# Designing a minibinder for a putative restriction endonuclease domain

The target is a bacterial putative restriction endonuclease domain-containing protein.

Target sequence: MTAVAIKMYTQEEYLELERAAEYKSEYYRGEIFAMSGASRYHNRITENLSIEVGGFLKGKPCQSFSRDMRVHIPENTLYTYPDLLIVCGKPEFLDNQTDTLLNPSVIIEVLSPSTEGYDQGKKFHLYRSLKTLTEYVLIDSQEERAEVYRKGSDGVWRLASEADDLEGSIEIAHIGLTLKMADIYSQVDALRQ

Starting binder sequence: DDEDLELYAKIYEEAKEAFKDDPDAFRQFLSFMLALAPFNTAEELYAQARRNIDYYKERYRFQ

Predicted complex (target, then binder):
């Protein structure tokens, strides 16, 4: 009996499917993976981040994009949807379309317990291939904890800012923003069952 | 084709179990599989479904 190999997709096939779809999927080295929805905690935190980051960036030469903006990392073929993206200067897009960003300066991910190891390990490794990326922010959805990793001038990534309670703050140095933990987690307690 | 229908039923049942605690994820997964179906044989589609369920379990288990 001949084993059936999984179908592999070209990047062009993926983009055609993805641009026509009502769902989101990720692409990595020929494979397409379905994305699941976000929890109510994840949703509240991403809304809070959009408010704080978007408000801060008004009138500045940087802008943020929500989870609906796809990112492509050519060096490893990845197509994915980070929870929040920040680009300073001119956004660069794949294929002269406006749906796939190539040059984010900051990526923010909101973690769940089930994805924490993956997002801190494998996904961070993939993101480090992106030459424009200077900061990677990890925000926990289940407890008040946030970390900022920053690429030094030597190219080495280091934990540069962190907080573990509501009285603390983190810094996104690339845009000069201090995010208060109380603002990041605003109204999250109201969703407790 | 009876063999194809059996494979499509397997996809449905395995996804139903994998996403039992997240009905929206289940529906989104089925929509994803339907979009891929024209480009896959039933056997290929089943292999794809299993790969994606394993990926989901490794990455998104639950919220």
């Amino acid at each position: 009996m001949t084993a059936v190999a999984i179908k592999m997709y070209t990047q062009e096939e993926y983009l055609e499917l993805e641009r026509a779809a009502e769902y989101k999927s990720e692409y990595y080295r020929g494979e397409i993976f379905a994305m699941s929805g976000a929890s109510r905690y994840h949703n509240r935190i991403t809304e809070n981040l959009s408010i704080e980051v978007g408000g801060f960036l008004k009138g500045k030469p940087c802008q943020s994009f929500s989870r609906d903006m796809r990112v492509h990392i050519p060096e490893n073929t990845l197509y994915t949807y980070p929870d929040l993206l920040i680009v300073c200067g001119k956004p660069e897009f794949l294929d002269n379309q406006t749906d796939t960003l190539l040059n984010p300066s900051v990526i923010i991910e909101v973690l769940s317990p089930s994805t924490e190891g993956y997002d801190q390990g494998k996904k961070f490794h993939l993101y480090r291939s992106l030459k424009t990326l200077t900061e990677y922010v990890l925000i926990d959805s289940q407890e008040e904890r946030a970390e900022v990793y920053r690429k030094g001038s030597d190219g080495v990534w280091r934990l540069a800012s962190e907080a573990d309670d509501l009285e603390g703050s983190i810094e996104i140095a690339h845009i000069g923003l201090t995010l208060k933990m109380a603002d990041i987690y605003s109204q999250v307690d109201a969703l407790r069952q | 084709d009876d063999e194809d229908l059996e494979l499509y039923a397997k996809i449905y049942e395995e996804a139903k179990e994998a996403f039992k605690d997240d009905p929206d994820a289940f529906r989104q997964f089925l929509s994803f599989m339907l979009a891929l179906a024209p480009f896959n044989t039933a056997e290929e589609l089943y292999a794809q479904a299993r790969r994606n369920i394993d990926y989901y379990k490794e990455r998104y288990r639950f919220q």

All structures and outcomes here are computed predictions, untested by experiment.

## Q28R/A47L

Binder Gln28, on helix 2, grazes target Met35, Ser36 and Gly37, while Ala47, on helix 3, hardly reaches target Val4 and Ile6. What do longer side chains do here?

Result: The modelled interaction gets stronger, and this candidate becomes the running best. Arg28 lies against target Tyr23, Ser36 and Gly37, and Leu47 against Val4, Ala5 and Ile6. Both probably fill underused space.

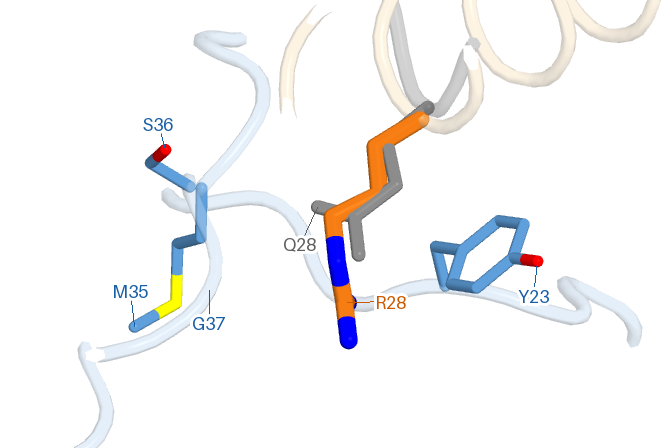
Q28R near target Tyr23, Ser36 and Gly37, with the old side chain gray, the new one orange and target residues blue. Each close-up shows one of several predicted models, with close polar atoms joined by dashes; the text counts only contacts that most of the models share.

## Y55R/F62W

Binder Tyr55, on helix 3, hydrogen-bonds to target Glu26 and rests on Phe33. Phe62, in the binder's tail, skims target Ser112 and Pro113. How do arginine and tryptophan compare?

Result: The pair is expected to hurt badly, and no reliable pose emerges. Arginine could pair with Glu26 in principle, but losing the ring against Phe33 may be costly.

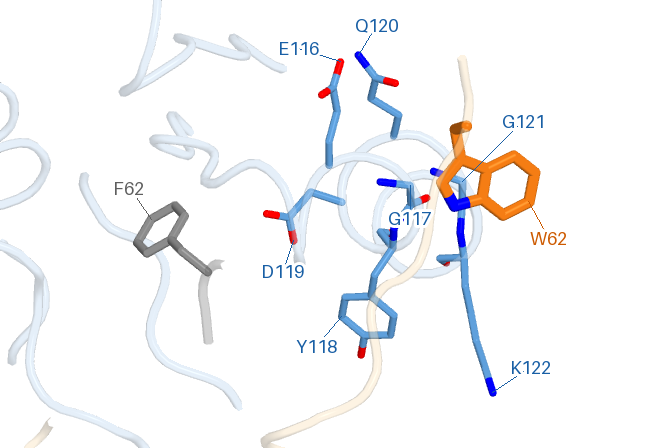
F62W, overlaid on the earlier pose, near target Glu116 through Lys122.

## R28W/N52W

Binder Arg28 contacts target Tyr23, Ser36 and Gly37. Asn52, on helix 3, hydrogen-bonds to the backbone of target Ile32 and Ala34. What if both become tryptophan?

Result: Predicted binding is far weaker, with no dependable placement. Asparagine's small amide can both donate and accept hydrogen bonds along a strand, an arrangement tryptophan probably cannot reproduce.

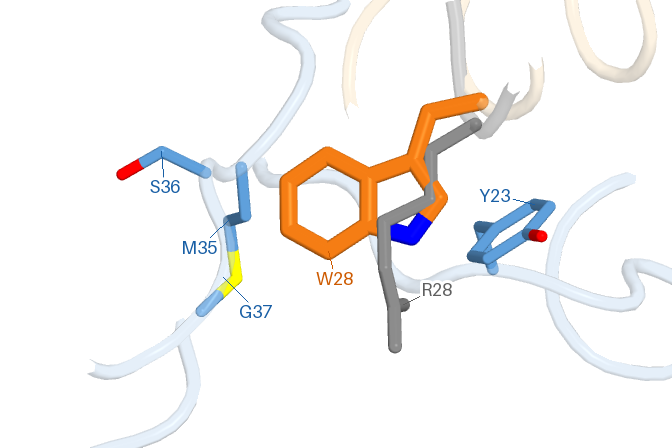
R28W near target Tyr23, Met35, Ser36 and Gly37.

## S31A/F32V

On binder helix 2, Ser31 touches target Tyr23, and Phe32 covers Ser25, Ile32, Phe33 and Ala34. Does shrinking both matter?

Result: The modelled interaction holds steady, so the running best stays. Ala31 still meets Tyr23, while Val32 retains only Ala34. The ring may be dispensable, or new contacts from binder Glu58 and Tyr60 to target Tyr118 and Thr115 may compensate.

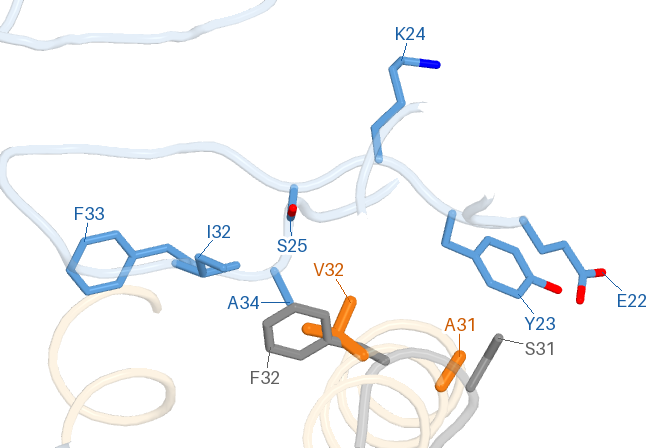
S31A/F32V near target Tyr23, Ser25, Ile32 and Ala34.

## A35Q/F39R/Q48T

Binder Ala35, on helix 2, just reaches target Leu17, which Phe39 contacts from the following loop. Gln48, on helix 3, touches target Ile6 and hydrogen-bonds to the Lys7 backbone. How does this triple substitution fare?

Result: It is expected to help, and all three substitutions carry forward. Gln35 hydrogen-bonds to the Leu17 backbone and touches Ala21. Arg39 keeps the Leu17 contact and adds a salt bridge to target Glu16. These gains plausibly outweigh Thr48's loss of the hydrogen bond.

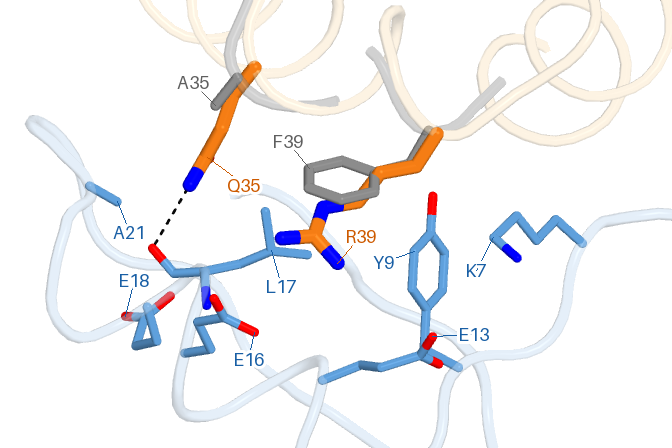
A35Q/F39R near target Glu16, Leu17 and Ala21.

## R28Y/N52Y

Binder Arg28 lies along target Tyr23, Ser36 and Gly37, and Asn52 bonds to the strand carrying Ile32 and Ala34. Can tyrosines do these jobs?

Result: The modelled interaction gets much weaker, without a trustworthy pose. As with tryptophan, a large ring may crowd the strand at position 52, though position 28 could also be responsible.

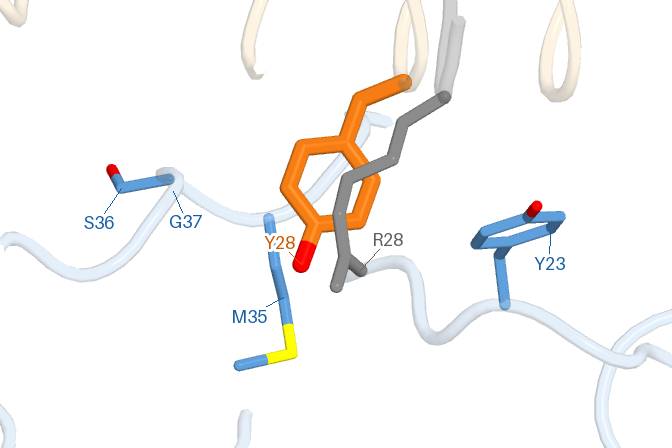
R28Y near target Tyr23, Ser36 and Gly37.

## L36Y/Y56R

Binder Leu36, on helix 2, rests on target Tyr9, and Tyr56, on helix 3, brushes target Ser36. What follows from tyrosine at 36 and arginine at 56?

Result: Predicted binding weakens. Tyr36 reaches target Leu17 and Ile32 as well as Tyr9, while Arg56 stays marginal. However, the pose shifts and binder Tyr55 loses its hydrogen bond to target Glu26, suggesting that the extra bulk displaces useful contacts.

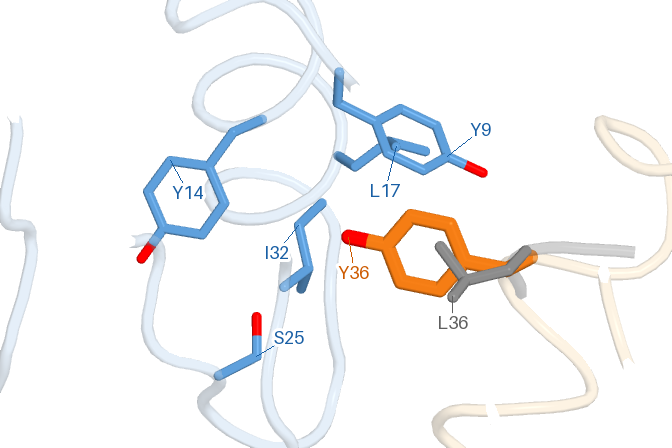
L36Y near target Tyr9, Leu17 and Ile32.

## E43W/E44I

Early in binder helix 3, Glu43 touches target Val4 and Glu44 touches Lys7. What happens when both turn hydrophobic?

Result: The substitutions are expected to hurt severely, leaving the pose uncertain. Acidic residues often stabilize the start of a helix, and Glu44 complements the lysine's charge, so either role may have been lost.

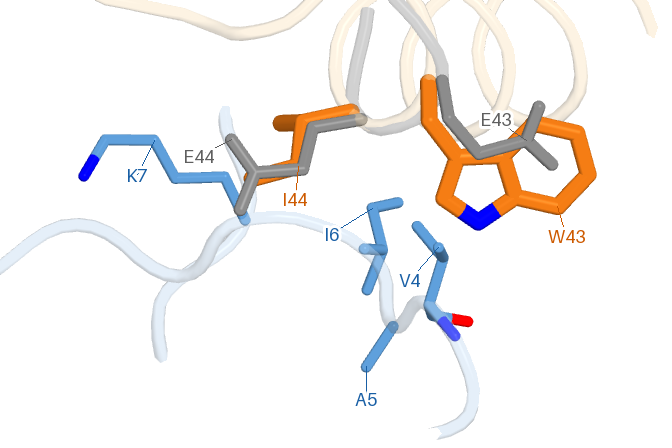
E43W/E44I, overlaid on the earlier pose, near target Val4 through Lys7.

## R59H/Q63T

Binder Arg59, late in helix 3, contacts target Tyr118 and pairs with Asp119, but also approaches the positive Lys123. The binder's terminal Gln63 has no lasting contact. What do histidine and threonine change?

Result: Predicted binding is essentially unchanged, and neither is kept. His59 retains Tyr118 and forms a backbone hydrogen bond with target Thr115, while Thr63 stays free. Losing an attraction and a repulsion together may roughly cancel.

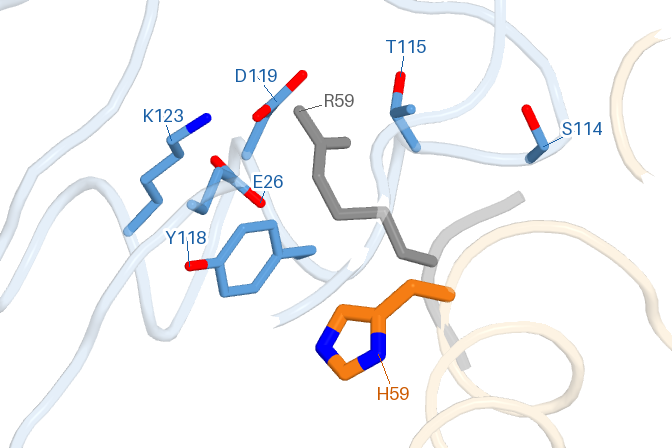
R59H near target Thr115, Tyr118, Asp119 and Lys123.

## R28L/Y60L

Binder Arg28 spans target Tyr23, Ser36 and Gly37, and Tyr60, on helix 3, touches Ser36 and Thr115. How does leucine serve at both sites?

Result: The modelled interaction gets weaker. Leu28 keeps only Tyr23, and Leu60 moves to target Ser114. Binder Gln35 also loses its hold on Leu17. The shorter side chains may leave the target's Ser36 loop poorly supported.

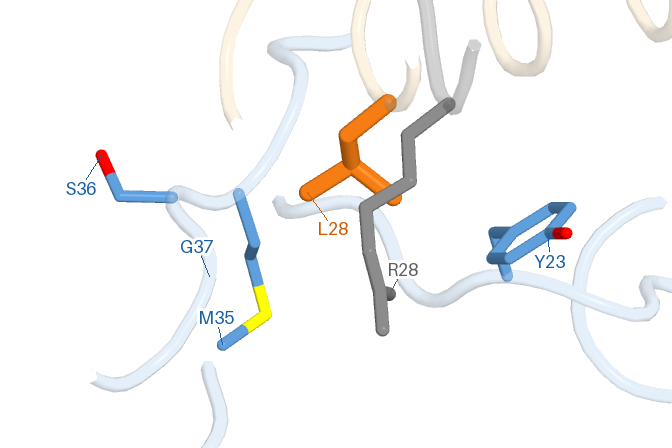
R28L near target Tyr23, Ser36 and Gly37.

## R28Q/L47A/T48Q

Binder Arg28 reaches target Tyr23, Ser36 and Gly37, Leu47 covers Val4 through Ile6, and Thr48 hardly meets Ile6 and Lys7. What does restoring the starting residues do?

Result: Reverting is expected to hurt. Gln48 regains its hydrogen bond to the Lys7 backbone, but Gln28 touches only Tyr23 and Ala47 makes little contact. The packing of Arg28 and Leu47 together appears more valuable than that bond.

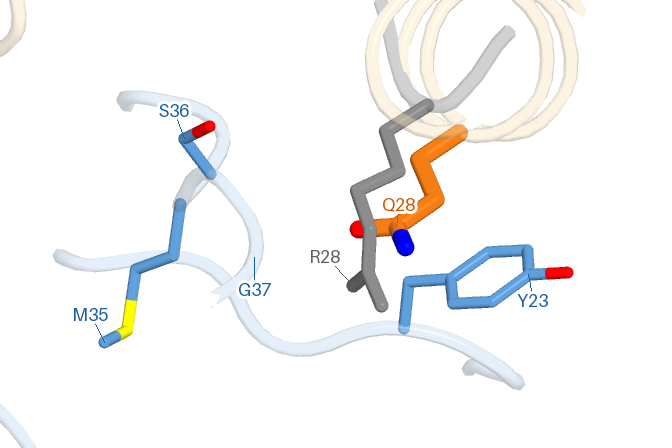
R28Q near target Tyr23, Met35, Ser36 and Gly37.

## R39K/F62N

Binder Arg39 pairs with target Glu16 and leans on Leu17, while Phe62 now has no stable contact. Are lysine and asparagine any different?

Result: The modelled interaction stays level, and the running best stands. Lys39 keeps Leu17 without the salt bridge, and Asn62 remains unengaged. That salt bridge therefore seems to contribute little.

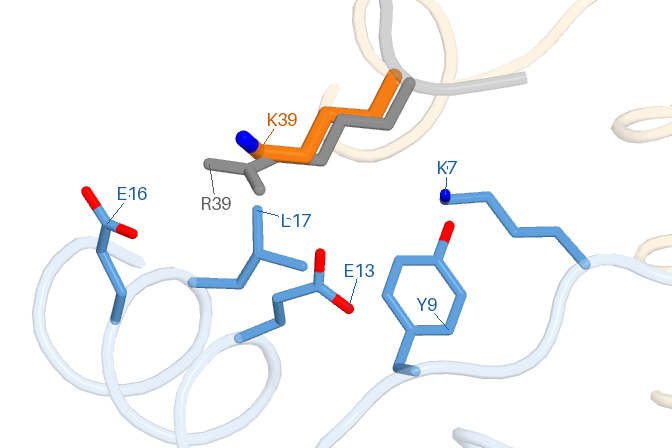
R39K near target Glu16 and Leu17.

## F32R/N52I

Binder Phe32 covers target Ser25 and Ile32 through Ala34, and Asn52 bonds to that strand's backbone. What if the first becomes charged and the second nonpolar?

Result: Predicted binding falls sharply. Arg32 forms a salt bridge with target Glu18 and hydrogen bonds to Ser25 and the Tyr23 backbone, but Ile52 scarcely meets the strand. The new bonds probably cannot replace those of Asn52, and partly burying a charge may add a cost.

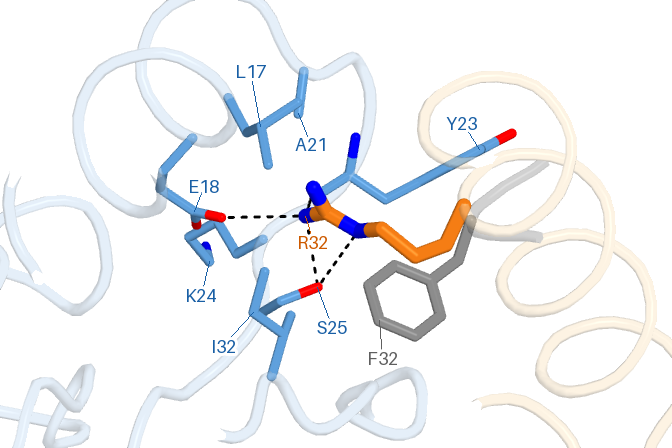
F32R near target Glu18, Tyr23 and Ser25.

## R28G/F62L

Binder Arg28 lies on target Tyr23, Ser36 and Gly37, whereas Phe62 has no regular partner. What do glycine and leucine bring?

Result: The modelled interaction weakens. Neither new residue holds a contact, and binder Arg39 loses its salt bridge. The missing Arg28 packing is the likely cause, perhaps compounded by glycine's tendency to loosen helices.

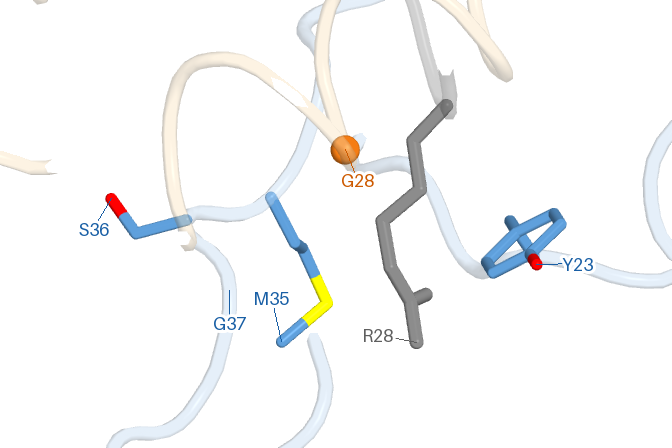
R28G near target Tyr23, Ser36 and Gly37.

## F32Q/E44P/F62I

Binder Phe32 sits against target Ser25 and Ile32 through Ala34, Glu44 touches Lys7, and Phe62 is free. How does the interface respond to glutamine, proline and isoleucine?

Result: This candidate is expected to bind far more weakly and has no convincing pose. Gln32 puts a polar group against a largely nonpolar patch, and Pro44 removes a charge and constrains the backbone. Their effects cannot be separated.

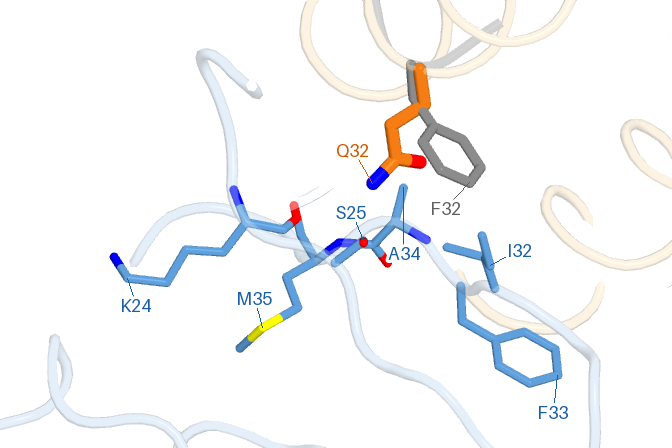
F32Q, overlaid on the earlier pose, near target Ser25, Ile32, Phe33 and Ala34.

## F32V/N40A

Binder Phe32 covers target Ser25 and Ile32 through Ala34. Asn40, in the loop before helix 3, touches target Lys7 and hydrogen-bonds to Tyr9. What comes of trimming both?

Result: The modelled interaction gets stronger, giving a new running best. Val32 touches only Ala34 and Ala40 makes little contact. However, binder Arg39 gains a hydrogen bond through its backbone to target Lys7, and binder Asp24 gains one to the Gly37 backbone. Smaller side chains may let the binder settle better. Since F32V made no difference alongside S31A, the gain may depend on N40A.

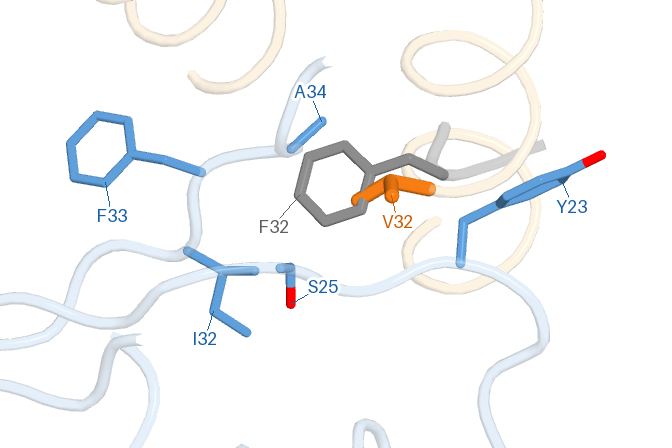
F32V near target Ser25, Ile32, Phe33 and Ala34.

## L5A/F62G

Neither binder Leu5, on helix 1, nor Phe62 keeps a contact with the target. Does cutting them back have an effect?

Result: The pair is expected to help and joins the running best. Ala5 stays off the interface, but Gly62 forms a backbone-to-backbone hydrogen bond with target Ser114. Binder Tyr60 gains contact with target Met35 and bonds to the Ser36 backbone. Glycine's flexibility plausibly lets the tail fit, although L5A may contribute indirectly.

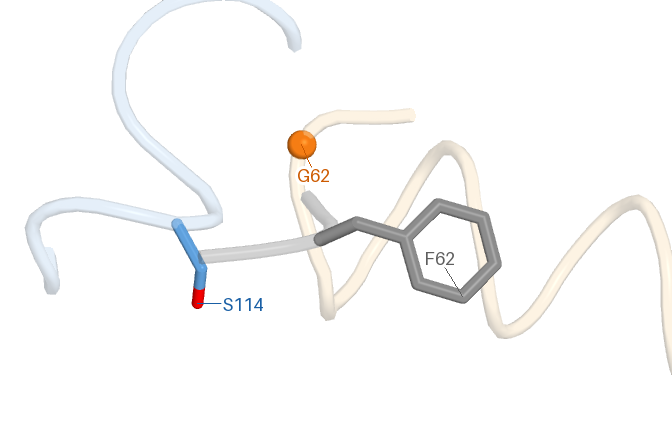
F62G near target Ser114, with the old binder overlaid on the new pose.

## L36E/Y55V

Binder Leu36 contacts target Tyr9, while Tyr55 bonds to Glu26 and lies on Phe33. What do glutamate and valine do in their places?

Result: Predicted binding becomes much weaker, and the pose is unreliable. Glu36 would bring a charge into nonpolar surroundings, and Val55 lacks both the ring and the hydroxyl. Either could explain the loss.

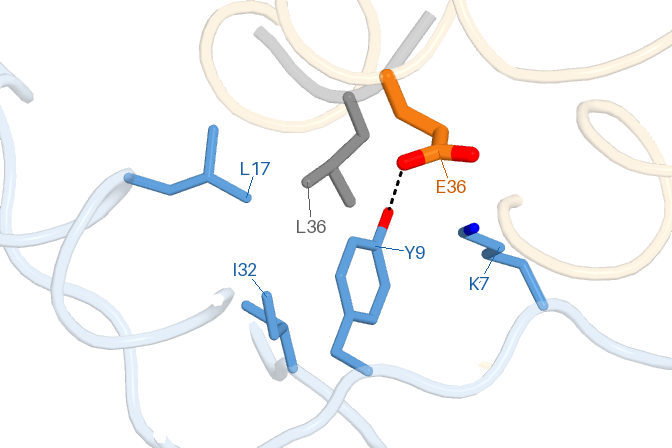
L36E near target Tyr9, Leu17 and Ile32.

## The overall best design

The L5A/F62G candidate is the overall best, with a confidently modelled interface and far stronger predicted binding than the start. It carries L5A/Q28R/F32V/A35Q/F39R/N40A/A47L/Q48T/F62G.

Final binder sequence: DDEDAELYAKIYEEAKEAFKDDPDAFRRFLSVMLQLAPRATAEELYLTARRNIDYYKERYRGQ

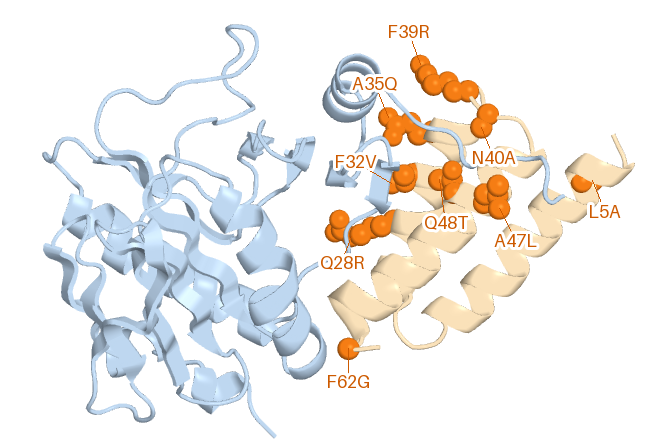
The final complex, with the target pale blue, the binder pale orange and side chains that differ from the start as orange spheres.

## What this target wants from a binder

The predictions favor polar anchors on helix 3: Asn52 for the backbone of target Ile32 and Ala34, and Tyr55 for Glu26 and Phe33. Every candidate replacing either fares far worse, though always alongside another substitution. Binder Arg51, never varied, pairs with target Glu31.

Around these anchors, the models prefer a long Arg28 reaching target Tyr23 and the Ser36 loop, Gln35 against Leu17, and leucines at 36 and 47 against Tyr9 and Val4 through Ile6. Binder Tyr60 and a flexible Gly62 engage target Ser36 and Ser114. Valine suffices at binder position 32, alanine suits 40, and positions 39 and 59 tolerate losing their salt bridges.

The predictions argue against bulky or nonpolar residues at 52, polar or charged ones at 32, a ring or charge at 36, and giving up the glutamates at 43 and 44. Because substitutions came in groups, these preferences remain inferences.